Side-chain swaps in an antibody against a bacterial methyltransferase-family protein

The target was a bacterial methylated-DNA-[protein]-cysteine S-methyltransferase DNA binding domain-containing protein.

Target sequence: MSTFLRAVRRVVLAIPRGTTLSYGEVALRAGKPGGARAVVAALHRLDDIPWWRVARHDGTLAPQVAHQQAALLRQEGWKPRRRPAKRG

Starting antibody Fv, with each chain numbered sequentially: VH: QVQLVQSGAEVKKPGASVKVSCKASGYTFISYTLHWVRQAPGQGLEWVGWIDQRYDVYFYAQKFRGRVTMTRDTSISTAYMELSRLRSDDTAVYYCARGRSPGMLAVSWLDPWGRGTLVTVSS VL: QAVLTQPPSVSGAPGQRVTISCTGSSSNLGRDSDVHWYQQLPGTAPKLLIYEDNKRPSGVPDRFSGSKSGTSASLAITGLQAEDEADYYCQSLDSSTNETVFGGGTQLTVL

Folding the sequences together gives this model.
Amino acid sequence: MSTFLRAVRRVVLAIPRGTTLSYGEVALRAGKPGGARAVVAALHRLDDIPWWRVARHDGTLAPQVAHQQAALLRQEGWKPRRRPAKRG
Amino acid sequence: QVQLVQSGAEVKKPGASVKVSCKASGYTFISYTLHWVRQAPGQGLEWVGWIDQRYDVYFYAQKFRGRVTMTRDTSISTAYMELSRLRSDDTAVYYCARGRSPGMLAVSWLDPWGRGTLVTVSS
Amino acid sequence: QAVLTQPPSVSGAPGQRVTISCTGSSSNLGRDSDVHWYQQLPGTAPKLLIYEDNKRPSGVPDRFSGSKSGTSASLAITGLQAEDEADYYCQSLDSSTNETVFGGGTQLTVL
């Protein structure tokens, strides 16, 4: 497992139940500022982590898993945020 | 040795509920998921859902949403599946099987399996 | 449409090679989906046979092998033996529903 994959795993494991970080926030904490796309790739390779706690910066969910992600987050007490005007 | 020991056979009438148990031993219970899979007589395997022991989250097949509830009791390393409003086509062997927490786009293989619990629903 | 398609039955003679196909779509047997295979002997629970397309768990003989290409996967059994007579199921993920799906099963008869 690469140094970056281990860092992403460590950051994601630390996200509290019912909360989220953005892909960019995970990338920053994993040592790769601006590396949101690399975090997406890392989440596809990592197992046994609470991947559903990583959401888009505007609070929207990953399209290909949005239904499952929303269900898991709601079970954890997460509440969808009202859409921000224009900032996303 | 990893084992999943399921509760005994059940006979139910239409409209009742059934709760099947699956007791795990030989591994760290909270590090894995348990899946429930059923098999009607002479038929194939049908996935019901999973419950993750570490994160205490679950995901059900759409066909069973609203009728199935999966729970666990970590103090006795036991998972449960309850199916309500039973009908005759719920007659099946219900298996529990150990899986890993799924990755975002991957599905876990299931190993080992319990021996199954026959649930018969008849008037 | 979330169903993985397997032939209902296949047969072979002792010592022969047989293959069992598992055909899906890009949503359930595609680029990022792993395929797992199970053997179910009569009257028993399924047993993991192949995982992650082509890996064998400990205790499974190397005459069992798996492969995946496109939206299709295949289980091959060489040196066919009488004890291989069983039902075989493939498993994958349907990405459109995020549900685990099984194939319909294949009954292998050893002649």

All structures and changes in binding were predicted by computation, and none was checked by measurement.

1. The predicted effect of heavy-chain Tyr55Lys and Leu105Gln on binding, judged against the starting design, was a large reduction. Tyr55, in CDR-H2, had rested against target Ile49, Pro50 and Trp52 while its backbone hydrogen-bonded to Arg17. Leu105, in CDR-H3, had touched target His44 and Gln64. The variant could not be placed reliably on the target, and the pairing concealed each swap's share of the loss. The starting design remained the running best.

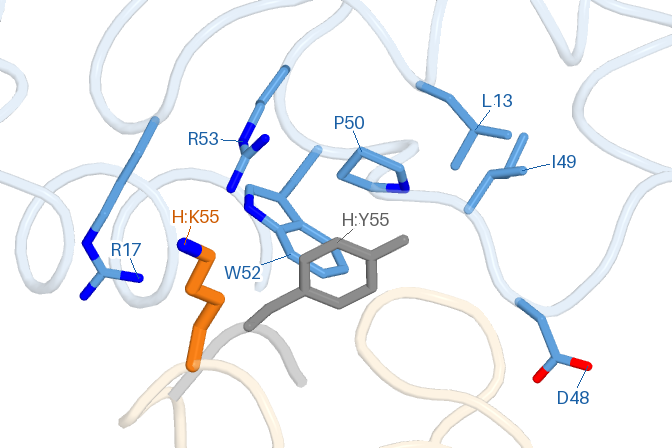
Heavy-chain Tyr55Lys is overlaid on the earlier pose near target Ile49, Pro50 and Trp52, with the old side chain gray, the new one orange and target residues blue. These views use one predicted model apiece and draw its polar contacts as dashes; a bond that most other predictions lack is treated as absent in the text.

2. The variant with heavy-chain Val57Tyr and light-chain Asn98Thr was compared with the running best, and its predicted binding was far worse. Val57, in CDR-H2, had nestled among target Trp52, Leu72 and Glu76, while Asn98, in CDR-L3, had met target Gln68. No dependable pose emerged. Tyrosine may have been too bulky for valine's space, though the light-chain swap could also have been responsible.

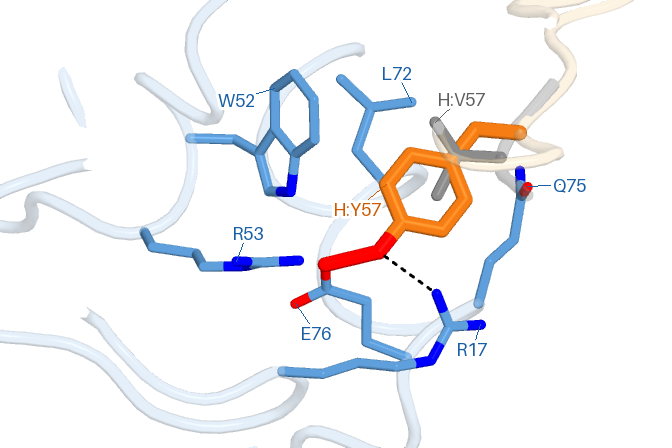
Heavy-chain Val57Tyr is shown with target Trp52, Leu72 and Glu76.

3. Here is what heavy-chain Tyr55Ala did to this binder: it sharply lowered predicted affinity. Alanine kept the backbone that had bonded to target Arg17, but offered only a methyl group to Ile49, Pro50 and Trp52. Its contacts were uncertain, yet this single swap suggested that the ring's broad nonpolar surface mattered.

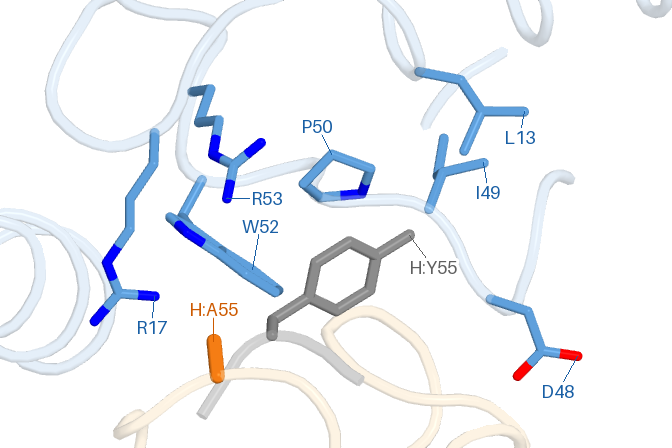
Heavy-chain Tyr55Ala is overlaid on the earlier pose beside target Arg17, Ile49, Pro50 and Trp52.

4. The binder with heavy-chain Arg100Gly was predicted to fall far short of the running best. Arg100, in CDR-H3, had formed a salt bridge with target Asp47, and without it the model found no convincing arrangement. Glycine both removes the charge and loosens the backbone, and either could have contributed.

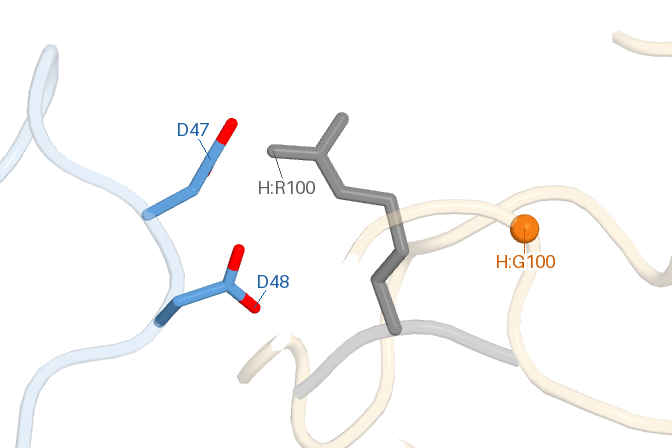
Heavy-chain Arg100Gly is set on the earlier pose next to target Asp47 and Asp48.

5. The effect of heavy-chain Tyr55Leu on computed binding was a steep drop from the running best. Leucine preserved hydrophobic character opposite target Ile49, Pro50 and Trp52, but gave no trustworthy pose. A branched side chain was apparently a poor substitute for a flat aromatic ring, which can lie closely against proline and tryptophan.

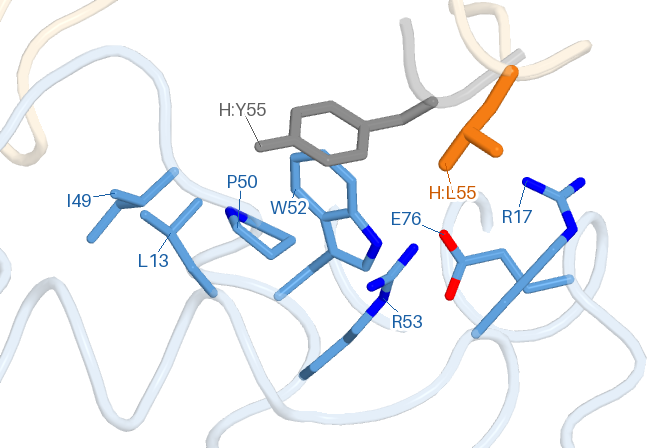
Heavy-chain Tyr55Leu is superimposed on the earlier pose with target Ile49, Pro50 and Trp52.

6. The variant with heavy-chain Phe59Val and Ser101Gly was weighed against the running best, and its modelled binding was much worse. Phe59, in CDR-H2, had leaned on target His67 and Gln68, and Ser101, in CDR-H3, on target Asp48. Both swaps reduced the surface available for packing, but the new geometry was unresolved and neither could be blamed individually.

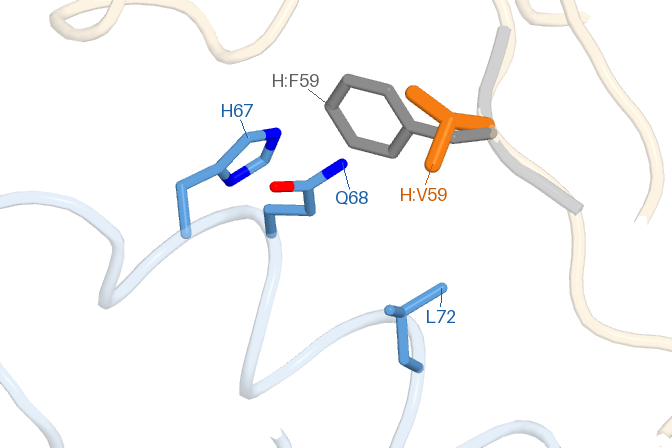
Heavy-chain Phe59Val is overlaid on the earlier pose near target His67, Gln68 and Leu72.

7. What heavy-chain Ser101His did to this binder was to lower its predicted affinity greatly. Serine had fitted against target Asp48, whereas the histidine variant had no well-defined position on the target. The larger ring may have crowded a place where CDR-H3 ran close to the target's loop.

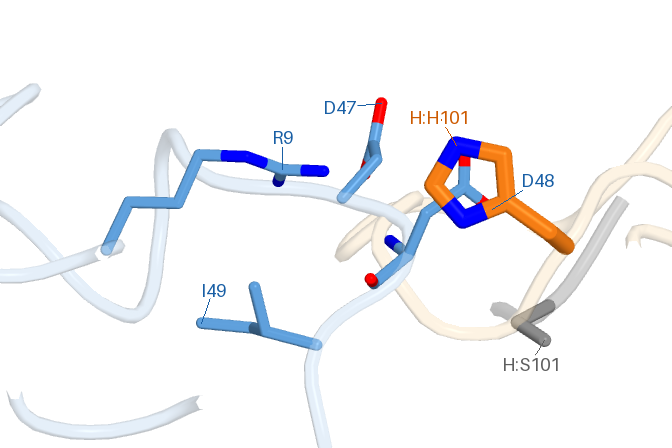
Heavy-chain Ser101His is set on the earlier pose beside target Asp47, Asp48 and Ile49.

8. The binder with heavy-chain Gly103Arg was predicted to outbind the running best, and it took that place. Glycine, in CDR-H3, had only grazed target Leu46, Asp47 and Trp51. Arginine lay along target His44 and Arg45, hydrogen-bonded to the Arg45 backbone and formed a salt bridge with Asp47. Heavy-chain Arg54 and Tyr55 also gained contacts with target Asp48. These gains seemingly outweighed the costs: heavy-chain Pro102 lost its hydrogen bond to target Trp51, heavy-chain Leu105 left target His44, and heavy-chain Asp52 came near the like charge of target Asp48.

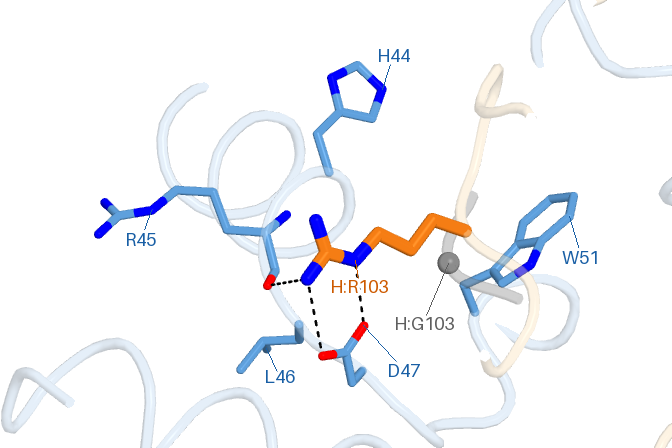
Heavy-chain Gly103Arg is shown with target His44, Arg45 and Asp47.

9. The predicted effect of heavy-chain Arg103Gln, judged against the new running best, was a large loss of binding. Glutamine can donate hydrogen bonds but cannot form arginine's salt bridge with target Asp47. No reliable pose was found, and length and polarity without positive charge appeared insufficient.

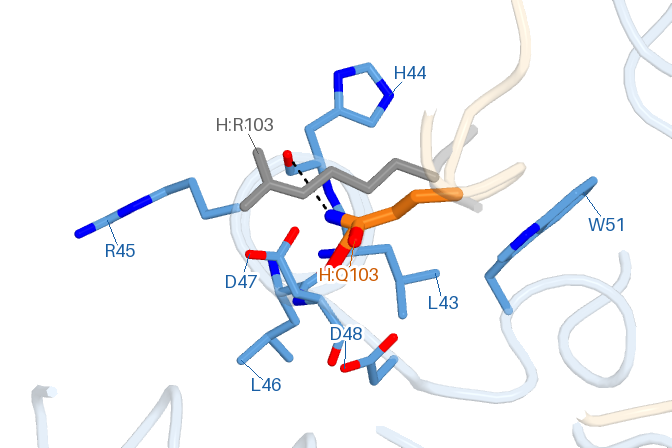
Heavy-chain Arg103Gln appears among target His44, Arg45, Leu46 and Asp47.

10. The heavy-chain Arg103Asp variant was assessed against the running best, and its computed binding was far weaker. Its placement was uncertain, but aspartate would probably repel target Asp47, which arginine had attracted. Since glycine had supported a pose, both this swap and glutamine may have imposed a cost beyond the missing salt bridge, such as burying a poorly matched polar group.

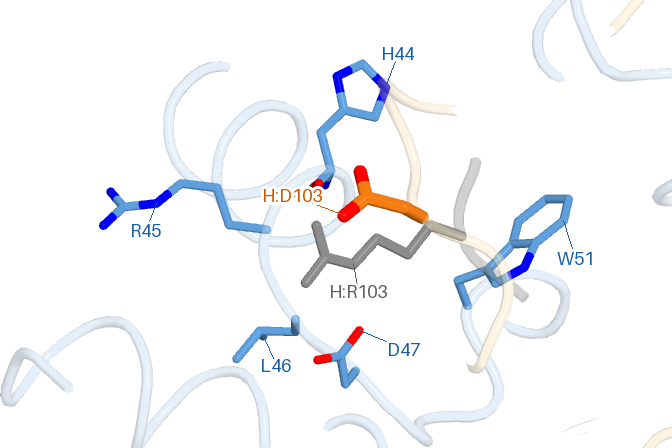
Heavy-chain Arg103Asp is overlaid on the earlier pose near target His44, Arg45 and Asp47.

11. Here is what heavy-chain Tyr55Phe and Phe59His did together: they left predicted affinity about the same, and were not carried forward. Phe55 lost tyrosine's hydrogen bond to the target Asp48 backbone, but kept the packing and the bond to Arg17, and also reached target Leu13. His59 did not maintain contact with target His67 and Gln68. Heavy-chain Trp50 and Arg65 let go of target Leu72 and His67, respectively, while heavy-chain Arg103 gained a hydrogen bond to the target His44 backbone. The ring at position 55 seemed more important than its hydroxyl, although the two swaps could have offset each other.

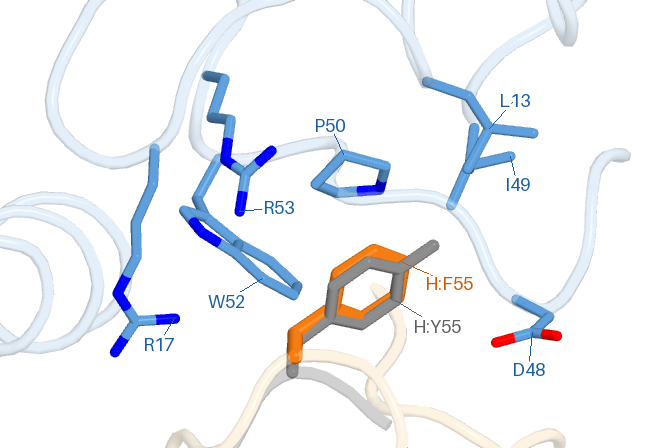
Heavy-chain Tyr55Phe is shown with target Leu13, Asp48, Ile49, Pro50 and Trp52.

12. The binder with heavy-chain Tyr55Lys alone was predicted to trail the running best by a wide margin. A flexible, charged side chain replaced the ring that had covered target Ile49, Pro50 and Trp52, and no credible pose resulted. Together with alanine, leucine and phenylalanine, lysine pointed to an aromatic preference here.

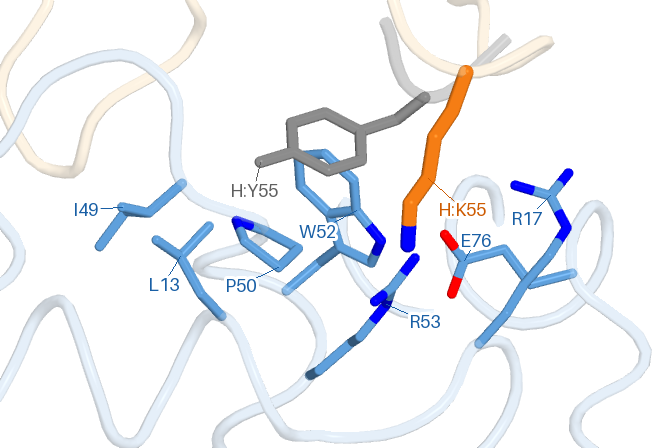
Heavy-chain Tyr55Lys is set on the earlier pose with target Arg17, Ile49, Pro50 and Trp52.

13. The effect of light-chain Leu93Arg on predicted binding was an improvement, and this variant became the running best. Neither residue at this CDR-L3 position made a lasting contact with the target. Elsewhere, heavy-chain Leu105 regained target His44, and heavy-chain Tyr55 stopped pressing against target Asp48. These small shifts did not explain the gain.

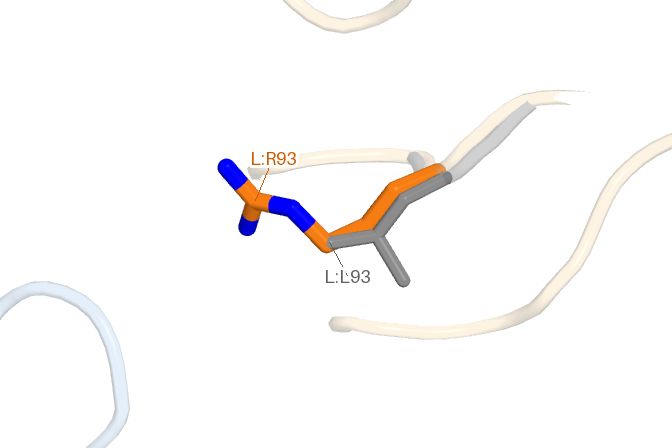
Light-chain Leu93Arg is shown with no target residue near enough to draw.

14. The heavy-chain Ser101Asp variant was compared with the running best, and its predicted binding was far poorer. By this stage serine both touched target Asp48 and hydrogen-bonded to its backbone. The new contacts could not be established, but a carboxylate beside target Asp47 and Asp48 would likely be repelled. As with histidine, extra bulk may also have hurt.

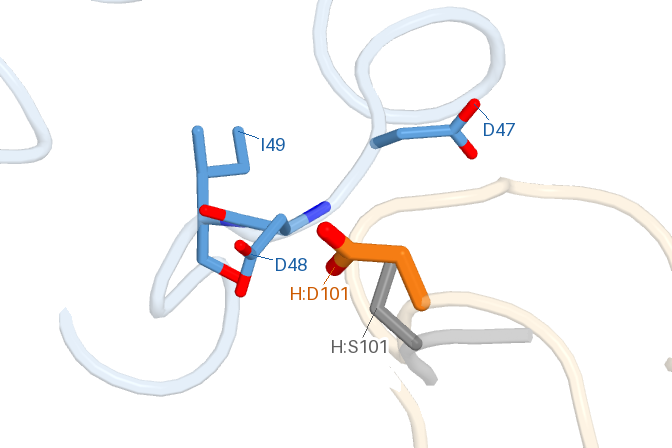
Heavy-chain Ser101Asp is overlaid on the earlier pose beside target Asp47, Asp48 and Ile49.

15. The binder with heavy-chain Ser101Pro and Leu105Gly was predicted to outbind the running best, and both swaps were kept. Proline gave up serine's hydrogen bond but sat against target Asp47 as well as Asp48. Glycine only brushed target His44 and Val65, where leucine had packed against both and Gln64. Heavy-chain Pro102 gained a backbone-to-backbone hydrogen bond with target Asp48, and heavy-chain Trp50 and Phe59 reached target Gln68 and Ala71, respectively. Hydrogen bonds from heavy-chain Arg65 to target His67 and from heavy-chain Arg103 to target Arg45 disappeared. Proline may have steadied the loop while glycine let it settle, but neither swap was tested alone.

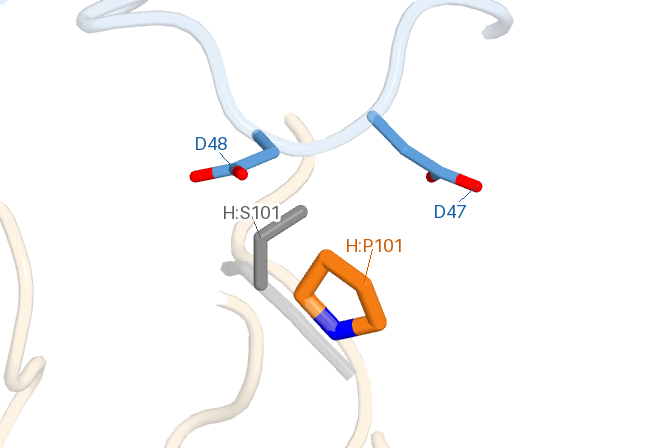
Heavy-chain Ser101Pro is shown with target Asp47 and Asp48.

The best design overall carried heavy-chain Ser101Pro, Gly103Arg and Leu105Gly with light-chain Leu93Arg. Its interface was modelled with confidence, and its predicted binding was far better than the starting design's.

Final sequences: VH: QVQLVQSGAEVKKPGASVKVSCKASGYTFISYTLHWVRQAPGQGLEWVGWIDQRYDVYFYAQKFRGRVTMTRDTSISTAYMELSRLRSDDTAVYYCARGRPPRMGAVSWLDPWGRGTLVTVSS VL: QAVLTQPPSVSGAPGQRVTISCTGSSSNLGRDSDVHWYQQLPGTAPKLLIYEDNKRPSGVPDRFSGSKSGTSASLAITGLQAEDEADYYCQSRDSSTNETVFGGGTQLTVL

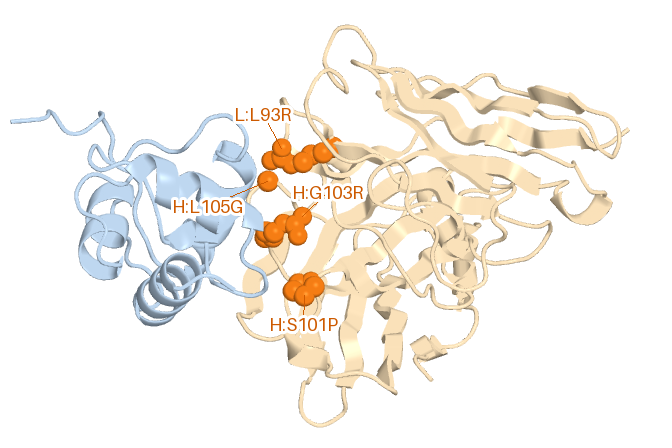
The whole final complex shows the target in pale blue and the binder in pale orange, with side chains that differ from the start as orange spheres.

Against this target, the predictions favored an aromatic ring at heavy-chain position 55, covering target Ile49, Pro50 and Trp52. They also favored positive charge around the acidic target loop at Asp47 and Asp48, particularly arginine at heavy-chain positions 100 and 103. Heavy-chain position 101 suited a compact, uncharged residue: serine, or proline paired with glycine at 105. Arginine was preferred at light-chain position 93, although its hydrogen bond to the target Gln64 backbone appeared only in the final model.

Other contacts in that model were not tested singly. Heavy-chain Trp50, Val57 and Phe59 supplied nonpolar packing along the target helix from His67 to Glu76, heavy-chain Met104 lay among target Leu43, His44, Trp51 and Val65, and light-chain Asn98 hydrogen-bonded to the target backbone.

The predictions argued against nonaromatic residues at heavy-chain position 55, glycine at 100, bulky or acidic residues at 101, and glutamine or aspartate at 103.